Antibody mutations against a GspI domain

The target is a GspI C-terminal domain-containing protein of the type II secretion system, from unclassified Elusimicrobiota. Its site consists mainly of strands, with adjoining loops and part of a helix.

Target sequence: MIVTYVSLAFIQTLMNNIKAEKLAKFKTMAYSEAVNWIENNRPDFDADALSTTTLTVVHTGELAEGVPYTLEKEITLSSLGDNGKYKTIRVRVSWTERGEDKELIYATIKAKYD

Starting antibody Fv: VH: QVQLVQSGAEVKKPGSSVKVSCKASGGSVSNSYISWVRQAPGQGLEWMGWILARFAWINYAQKFQGRVIITADESSNTAYMELNSLKSEDTAVYYCAKKEPKALDYGVYTVSHGLEIWGQGTMVTVSS VL: DIVLTQTPLSLPVSLGDQASISCRSSQSLQNPNGNNYLHWYLQKPGQSPKLLIYKASNRASGVPDRFSGSGSGTDFTLKISRVEAEDLGVYFCSQTVIGYPYTFGAGTKLELK

The two are predicted to dock like this:
């Protein structure tokens, strides 16, 4: 019988790589949800979908492995010089993995000049 | 060890403004939510808003929308809360508070819930 | 806004007593992940609030194990198994439910008889 002796350092490295891979997977999916929502809801500057709002839940879904997430938005209006305006569109995706609460925030702008 | 140190007490007239500072040490003002919470004498706690300075993101409670301005200055590691058009009912202790800073791994925040670190409070008295 | 109702508003005790404080919310504090975003604070006279319990049942760092939180959805309880002098003060519940502004309960004053 061959007795296999696996070092603690090797086990720690393997476990760290698994953790990093899962975090990268959840990040990629959360980022995709944020971008997809923005692109699907980035119509004309004056469209109802881009009305200014305080931070609001827009939907929930699932990431990998059935992990639920919540997507929130905020849209604010600002001046851009004398005759311009812009909206800042912020999205926050929230989920829990291994008992830890995680957030990913994505933001973009849409400008309008008269 | 993260600490929040606030500016000193102020006495103000109705209709004026107050700006309270909140200096962070042992941690960054920009990498976590900084909330402002007030407490009128003998009363409970009332959340006013938060700032997440890294994203230039500010969220105000509806009651204070239009009267409160929350800002941060990363170079001085200080957050600010300005309350305009003061009334006698704005007499309160004003606190800044933050969630413990968490690692930002691959653009993902690990977020604690609950306000773990509080400033010492700033008494603002509004009287004629 | 989510309204948090604490009972009782005043809780007279003797040292060594068990104490129990209730917090009820106007709607569920449970997120899709199944966690309850209800937190407990203690404010001693002349001091800033101090976090005791987060997410209904988790003790914050340095909080003695005589403090415990329980409940889910709309009904939550903070218990102190044996009240000590340093436990006197005002207890607040608070919520951080995703999509809502933060709110606090009115407080429960834990005081000696």
């Amino acid at each position: 019988m061959i007795v296999t002796y696996v070092s603690l350092a090797f086990i720690q490295t393997l476990m760290n790589n698994i953790k990093a891979e899962k975090l990268a997977k959840f990040k990629t999916m959360a980022y995709s949800e944020a971008v997809n929502w923005i692109e699907n809801n980035r119509p004309d500057f004056d469209a109802d979908a881009l009305s200014t709002t305080t931070l609001t839940v827009v939907h929930t879904g699932e990431l990998a492995e059935g992990v639920p997430y919540t997507l929130e938005k905020e849209i604010t209006l600002s001046s851009l010089g004398d005759n311009g305006k812009y909206k800042t569109i912020r999205v926050r995706v929230s989920w829990t993995e291994r008992g830890e609460d995680k957030e990913l925030i994505y933001a973009t702008i849409k400008a309008k000049y008269d | 060890q993260v600490q929040l140190v606030q500016s000193g007490a102020e006495v103000k007239k109705p209709g004026s403004s107050v700006k309270v500072s909140c200096k962070a040490s042992g941690g960054s003002v920009s990498n976590s939510y900084i909330s402002w919470v007030r407490q009128a004498p003998g009363q409970g706690l009332e959340w006013m808003g938060w700032i997440l300075a890294r994203f230039a993101w500010i969220n105000y409670a509806q009651k204070f929308q239009g009267r409160v301005i929350i800002t941060a200055d990363e170079s001085s590691n200080t957050a600010y809360m300005e309350l305009n058009s003061l009334k006698s009912e704005d007499t309160a202790v004003y606190y800044c508070a933050k969630k413990e800073p968490k690692a930002l791994d691959y653009g993902v925040y690990t977020v604690s819930h609950g306000l773990e670190i509080w400033g010492q409070g700033t008494m603002v008295t509004v009287s004629s | 806004d989510i309204v948090l109702t604490q009972t009782p508003l005043s809780l007279p005790v003797s040292l060594g007593d068990q104490a129990s404080i209730s917090c009820r919310s106007s709607q569920s504090l449970q997120n899709p992940n199944g966690n309850n975003y209800l937190h407990w604070y203690l404010q001693k006279p002349g001091q800033s609030p101090k976090l005791l319990i987060y997410k209904a049942s988790n003790r914050a760092s340095g909080v003695p194990d005589r403090f415990s939180g329980s409940g889910s959805g709309t009904d939550f309880t903070l218990k102190i198994s044996r009240v000590e002098a340093e436990d006197l003060g005002v207890y607040f519940c608070s919520q951080t439910v995703i999509g809502y502004p933060y709110t606090f309960g009115a407080g429960t004053k834990l005081e000696l008889k």

All structures and binding effects here are computed, and none is measured. Binder residues are marked HC (heavy chain) or LC (light chain) and numbered sequentially along each chain; unmarked residues are the target's. Each step is compared with the parent, the best design so far.

1. True or false: serine in place of HC Arg54, aspartate for HC His113, histidine for LC Asn31 and glutamate for LC Ala60 together strengthen binding. False; predicted binding weakens. In CDR-H3, HC His113 hydrogen-bonds to Asp101, whereas aspartate brings a like charge close. That repulsion may outweigh the new hydrogen bond from LC His31 to Thr70.

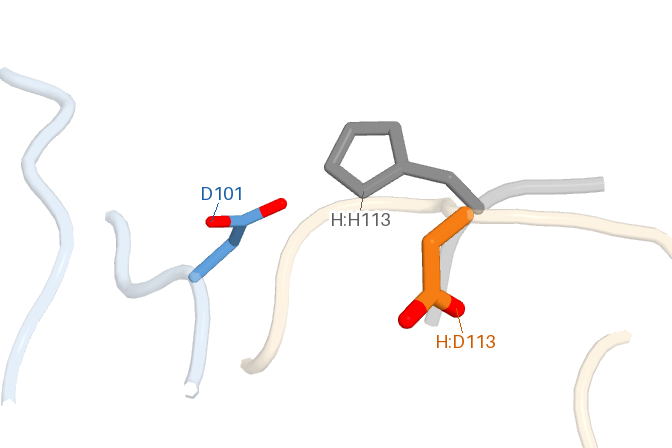
Aspartate in place of HC His113 beside Asp101, with the old side chain gray, the new orange and target residues blue. The close-ups each come from a single predicted structure, whose polar contacts are dashed; the text goes by what most predictions agree on, which may be fewer bonds.

2. How does a variant with methionine in place of HC Trp50, lysine for HC Leu52, glutamine for HC Trp57 and serine for LC Asn33 compare with the parent? Its predicted affinity falls far short, and no reliable pose emerges. In the parent, HC Trp57 of CDR-H2 rests against Leu55, Arg90, Arg92 and Ile105 and hydrogen-bonds to Glu74. Glutamine probably cannot cover that surface, though the other mutations may contribute.

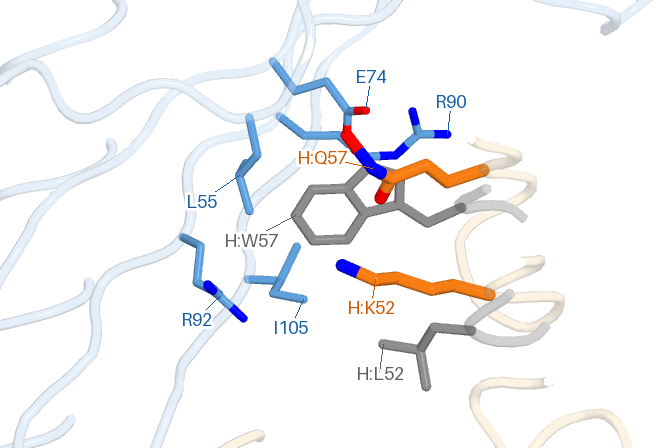
Glutamine for HC Trp57 and lysine for HC Leu52, with Leu55, Glu74, Arg90, Arg92 and Ile105.

3. Do alanine in place of HC Val108, phenylalanine for HC Tyr109, lysine for HC Val111 and asparagine for LC Gly99 make a weaker binder? Yes, weaker in the model. Alanine loses valine's contacts with Leu23, Trp95 and Lys102, suggesting it is too small. Backbone bonds to Glu103 and Asp101 survive, but the pose moves, and HC Tyr33 and HC Trp57 both lose Arg92.

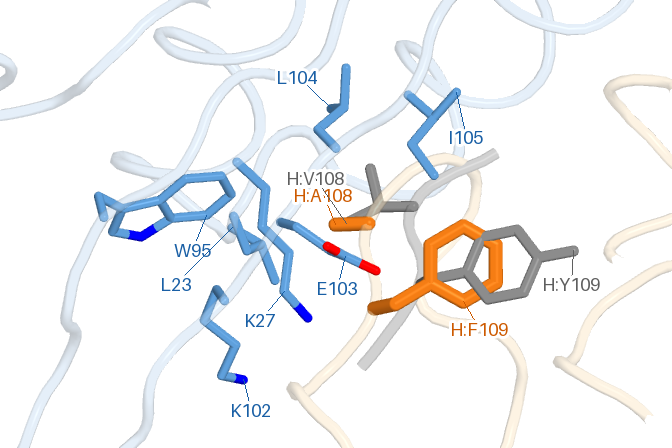
Alanine for HC Val108 and phenylalanine for HC Tyr109, with Leu23, Lys27, Trp95, Glu103 and Ile105.

4. Can you tell whether aspartate in place of HC Ala56, lysine for HC Thr110, aspartate for HC His113 and glutamate for LC Ala60 damage the interface? Yes, predicted binding suffers. HC Asp113 gives up histidine's bond to Asp101, while HC Lys110 loses threonine's contacts with Glu100 and Lys102. Either loss could matter. HC Asp56 keeps the backbone bond to Arg90.

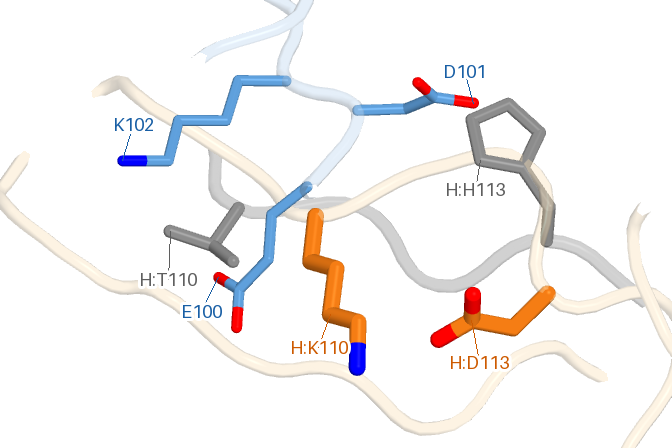
Lysine for HC Thr110 and aspartate for HC His113, with Glu100, Asp101 and Lys102.

5. Would isoleucine in place of HC Val111, aspartate for LC Asn33, glycine for LC Tyr37 and valine for LC Gly99 hurt the binder's grip? Yes, the predicted grip weakens greatly, with no dependable pose. In the parent's CDR-L1, LC Asn33 hydrogen-bonds to Thr96 and LC Tyr37 to Asp101. Aspartate lacks asparagine's side-chain donor and glycine has no side chain, so both bonds may be lost.

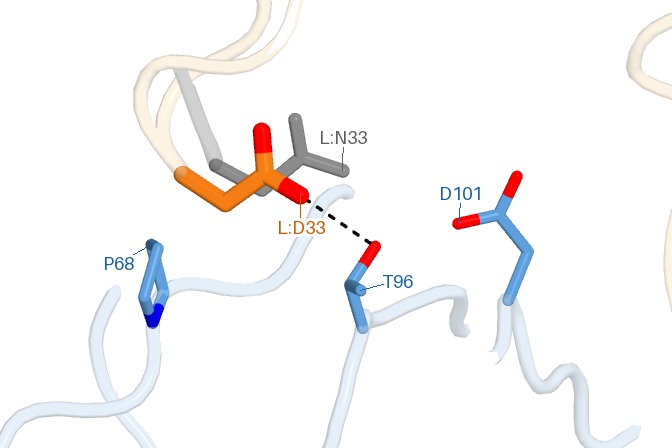
Aspartate for LC Asn33, with Pro68, Thr96 and Asp101.

6. What is your best estimate for asparagine in place of HC Tyr33, valine for HC Ile58, glutamate for LC Asn33 and leucine for LC Tyr37: stronger, weaker or preserved binding? Much weaker, by this prediction, and the pose is uncertain. The same CDR-L1 donors disappear, along with the CDR-H1 tyrosine that bonds to Arg92 and Glu103. Asparagine may be too short to bridge that pair.

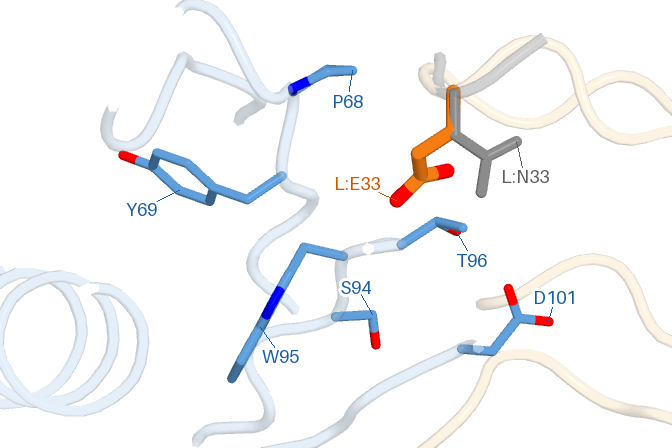
Glutamate for LC Asn33, overlaid on the parent's pose near Ser94, Trp95, Thr96 and Asp101.

7. True or false: tyrosine in place of HC Phe55, aspartate for HC Ala56, leucine for HC Tyr109 and isoleucine for LC Pro32 together strengthen binding. True; predicted binding improves, and all four carry forward. The CDR-L1 proline touches only Pro68, while isoleucine also reaches Thr60 and Tyr69. The HC mutations preserve contacts with Ile105, Arg90 and Glu103. Broader nonpolar packing plausibly helps, although no mutation is tested alone.

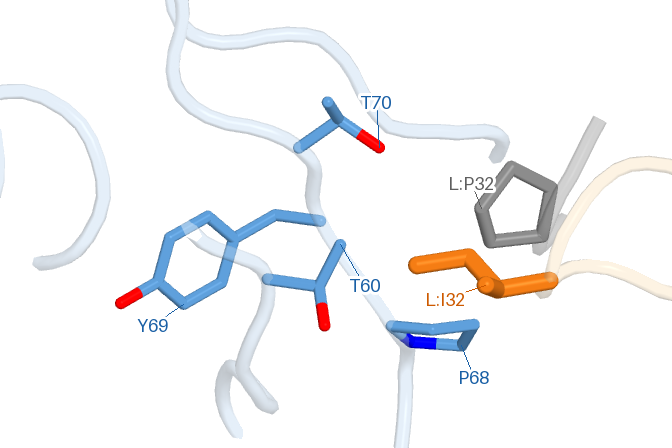
Isoleucine for LC Pro32, with Thr60, Pro68, Tyr69 and Thr70.

8. How does a variant with arginine in place of HC Tyr33, aspartate for HC Tyr55, phenylalanine for HC Ile58 and tyrosine for HC Leu109 compare with the parent? It falls short in predicted affinity. HC Arg33 forms a salt bridge with Glu103 but crowds the positive Arg92, whereas neutral tyrosine bonds to both. Repulsion and the lost contacts of HC Thr110 may outweigh the packing HC Tyr109 adds on Glu103 and Ile105.

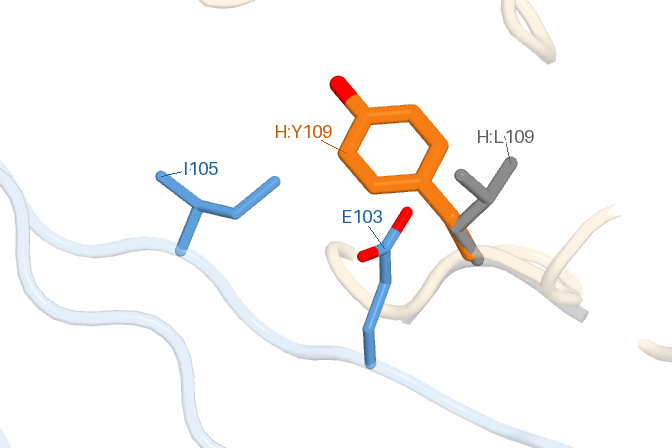
Tyrosine for HC Leu109, with Glu103 and Ile105.

9. Do leucine in place of HC Tyr33, histidine for HC Tyr55, tyrosine for HC Trp57 and leucine for HC Tyr106 make a weaker binder? Yes, far weaker as modelled, without a trustworthy pose. Leucine cannot supply HC Tyr33's side-chain hydrogen bonds, and a single ring may fill HC Trp57's broad space poorly. Their separate effects are unknown.

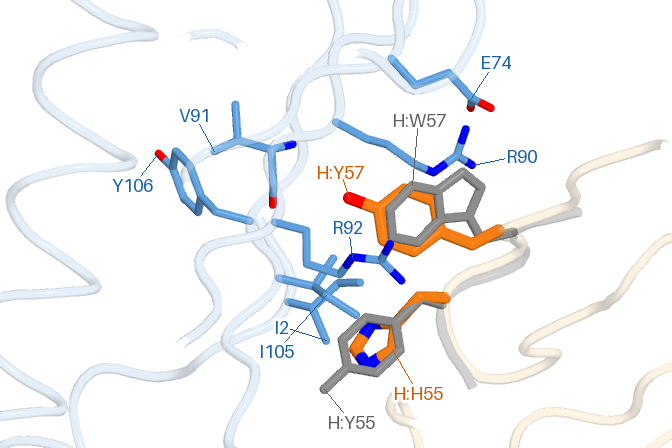
Tyrosine for HC Trp57 and histidine for HC Tyr55, overlaid on the parent's pose near Glu74, Arg90, Arg92 and Ile105.

10. Can you tell whether isoleucine in place of HC Leu52, serine for HC Gly107, glutamine for HC Leu109 and isoleucine for HC Val111 damage the interface? Yes, binding is expected to suffer. HC Ser107 gains a hydrogen bond to Lys27 as HC Tyr106 loses one. HC Ile111 stops packing against Asp101, but the backbone bonds to Asp101 and Glu103 persist. These small exchanges do not clearly explain the decline.

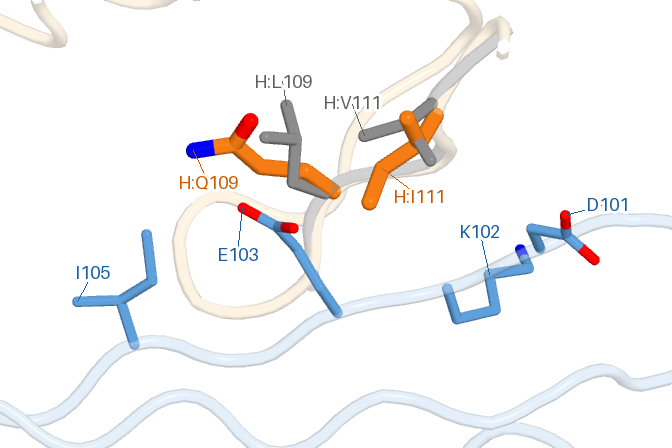
Isoleucine for HC Val111 and glutamine for HC Leu109, with Asp101, Lys102, Glu103 and Ile105.

11. Would proline in place of HC Tyr106, tyrosine for HC Leu109, lysine for HC Thr110 and asparagine for HC His113 hurt the binder's grip? Yes, the computed grip weakens. HC Lys110 trades threonine's hydrogen bond to Lys102 for a salt bridge with Glu100. However, proline loses the packing against Leu23 and asparagine only grazes Asp101, which may cost more.

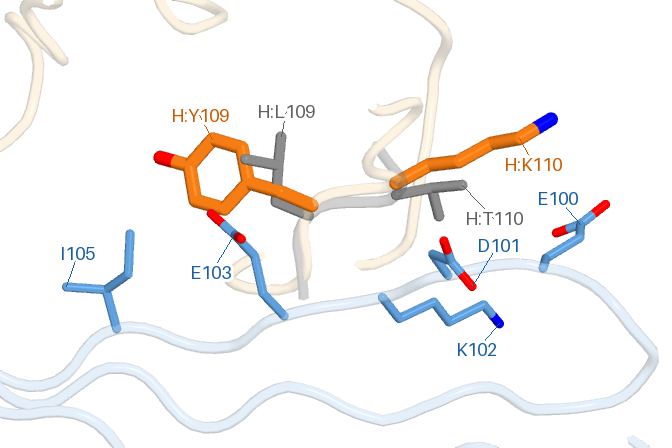
Tyrosine for HC Leu109 and lysine for HC Thr110, with Glu100, Lys102 and Glu103.

12. What is your best estimate for serine in place of HC Arg54, leucine for HC Pro101, tyrosine for HC Leu109 and lysine for HC Thr110: stronger, weaker or preserved binding? Stronger, by this prediction, making this the parent. HC Lys110 pairs with Glu100, and HC Tyr109 packs against Ile105. Both also appear in step 11, so context seems to matter. HC Ser54 and HC Leu101 make little or no contact, but removing proline may let CDR-H3 resettle: HC Leu104 now meets Lys102 and HC Asp105 packs against Lys27, though some other contacts lapse.

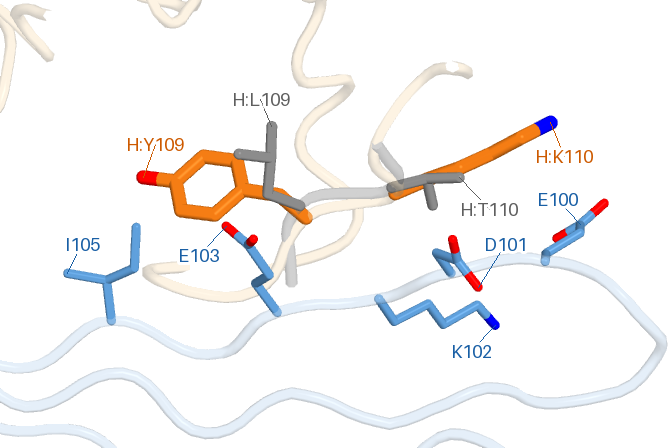
Lysine for HC Thr110 and tyrosine for HC Leu109, with Glu100, Glu103 and Ile105.

13. True or false: tryptophan in place of HC Asp105, methionine for HC Gly107, serine for HC Tyr109 and leucine for LC Asn33 together strengthen binding. False; predicted binding drops sharply. Tryptophan forfeits aspartate's salt bridge with Lys27, methionine loses glycine's backbone bond to Ile105, and serine loses the packing there. LC Leu33 touches Pro68 but cannot bond to Thr96. These losses probably add up.

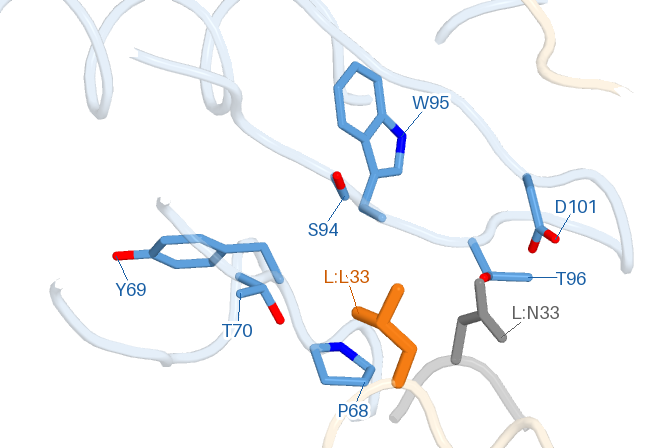
Leucine for LC Asn33, with Pro68, Tyr69, Thr96 and Asp101.

14. How does a variant with isoleucine in place of HC Leu101, glycine for HC Leu104, glycine for LC Lys55 and proline for LC Gly99 compare with the parent? Its predicted affinity falls far short. The glycines remove packing on Lys102 and CDR-L2's salt bridge with Asp101, and CDR-H3 loses contacts with Ile105. New packing between LC Pro99 and Leu55 apparently cannot compensate.

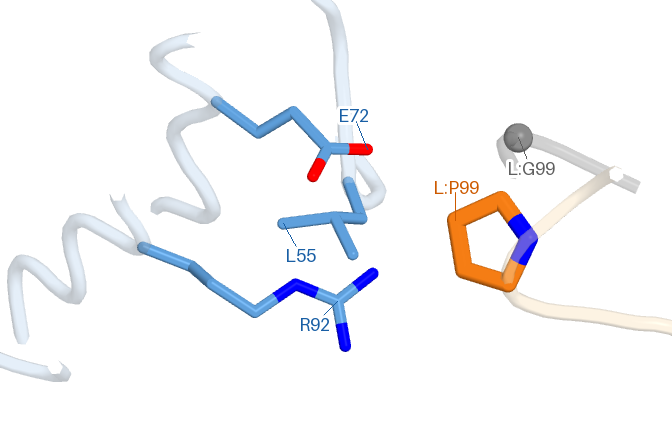
Proline for LC Gly99, with the parent overlaid on the new pose near Leu55, Glu72 and Arg92.

The best design comes from step 12, and its predicted interface is moderately confident. It carries HC Ser54, HC Tyr55, HC Asp56, HC Leu101, HC Lys110 and LC Ile32, with HC Tyr109 restored.

Final sequence: VH: QVQLVQSGAEVKKPGSSVKVSCKASGGSVSNSYISWVRQAPGQGLEWMGWILASYDWINYAQKFQGRVIITADESSNTAYMELNSLKSEDTAVYYCAKKELKALDYGVYKVSHGLEIWGQGTMVTVSS VL: DIVLTQTPLSLPVSLGDQASISCRSSQSLQNINGNNYLHWYLQKPGQSPKLLIYKASNRASGVPDRFSGSGSGTDFTLKISRVEAEDLGVYFCSQTVIGYPYTFGAGTKLELK

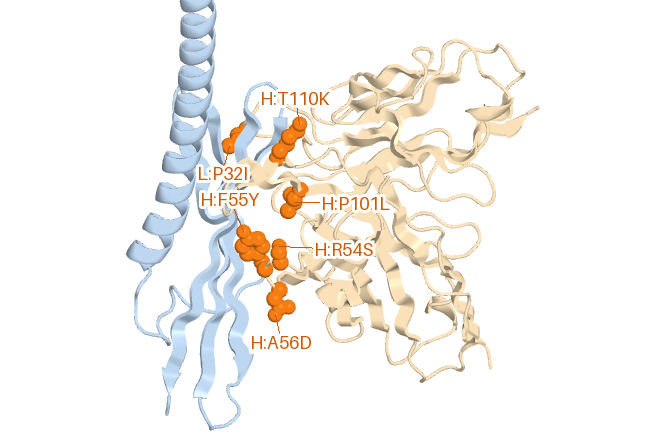
The whole final complex, target pale blue and binder pale orange, with side chains that differ from the start as orange spheres.

Although every step combines mutations, the predictions favor a consistent pattern. CDR-H3 pairs its backbone with Asp101, Glu103 and Ile105, using HC Val111, HC Tyr109 and a small HC Gly107. HC Trp57 supplies a broad aromatic face, and HC Tyr33 a neutral bridge between Arg92 and Glu103. Hydrogen-bond donors suit LC Asn33 and LC Tyr37, while nonpolar side chains suit LC Ile32, HC Leu104 and HC Val108. Charges complement the target: LC Lys55 with Asp101, HC Lys110 with Glu100, and HC Asp105 with Lys27. The predictions disfavor acid beside Asp101, positive charge beside Arg92, and replacing HC Trp57, HC Tyr33, LC Asn33 or LC Tyr37.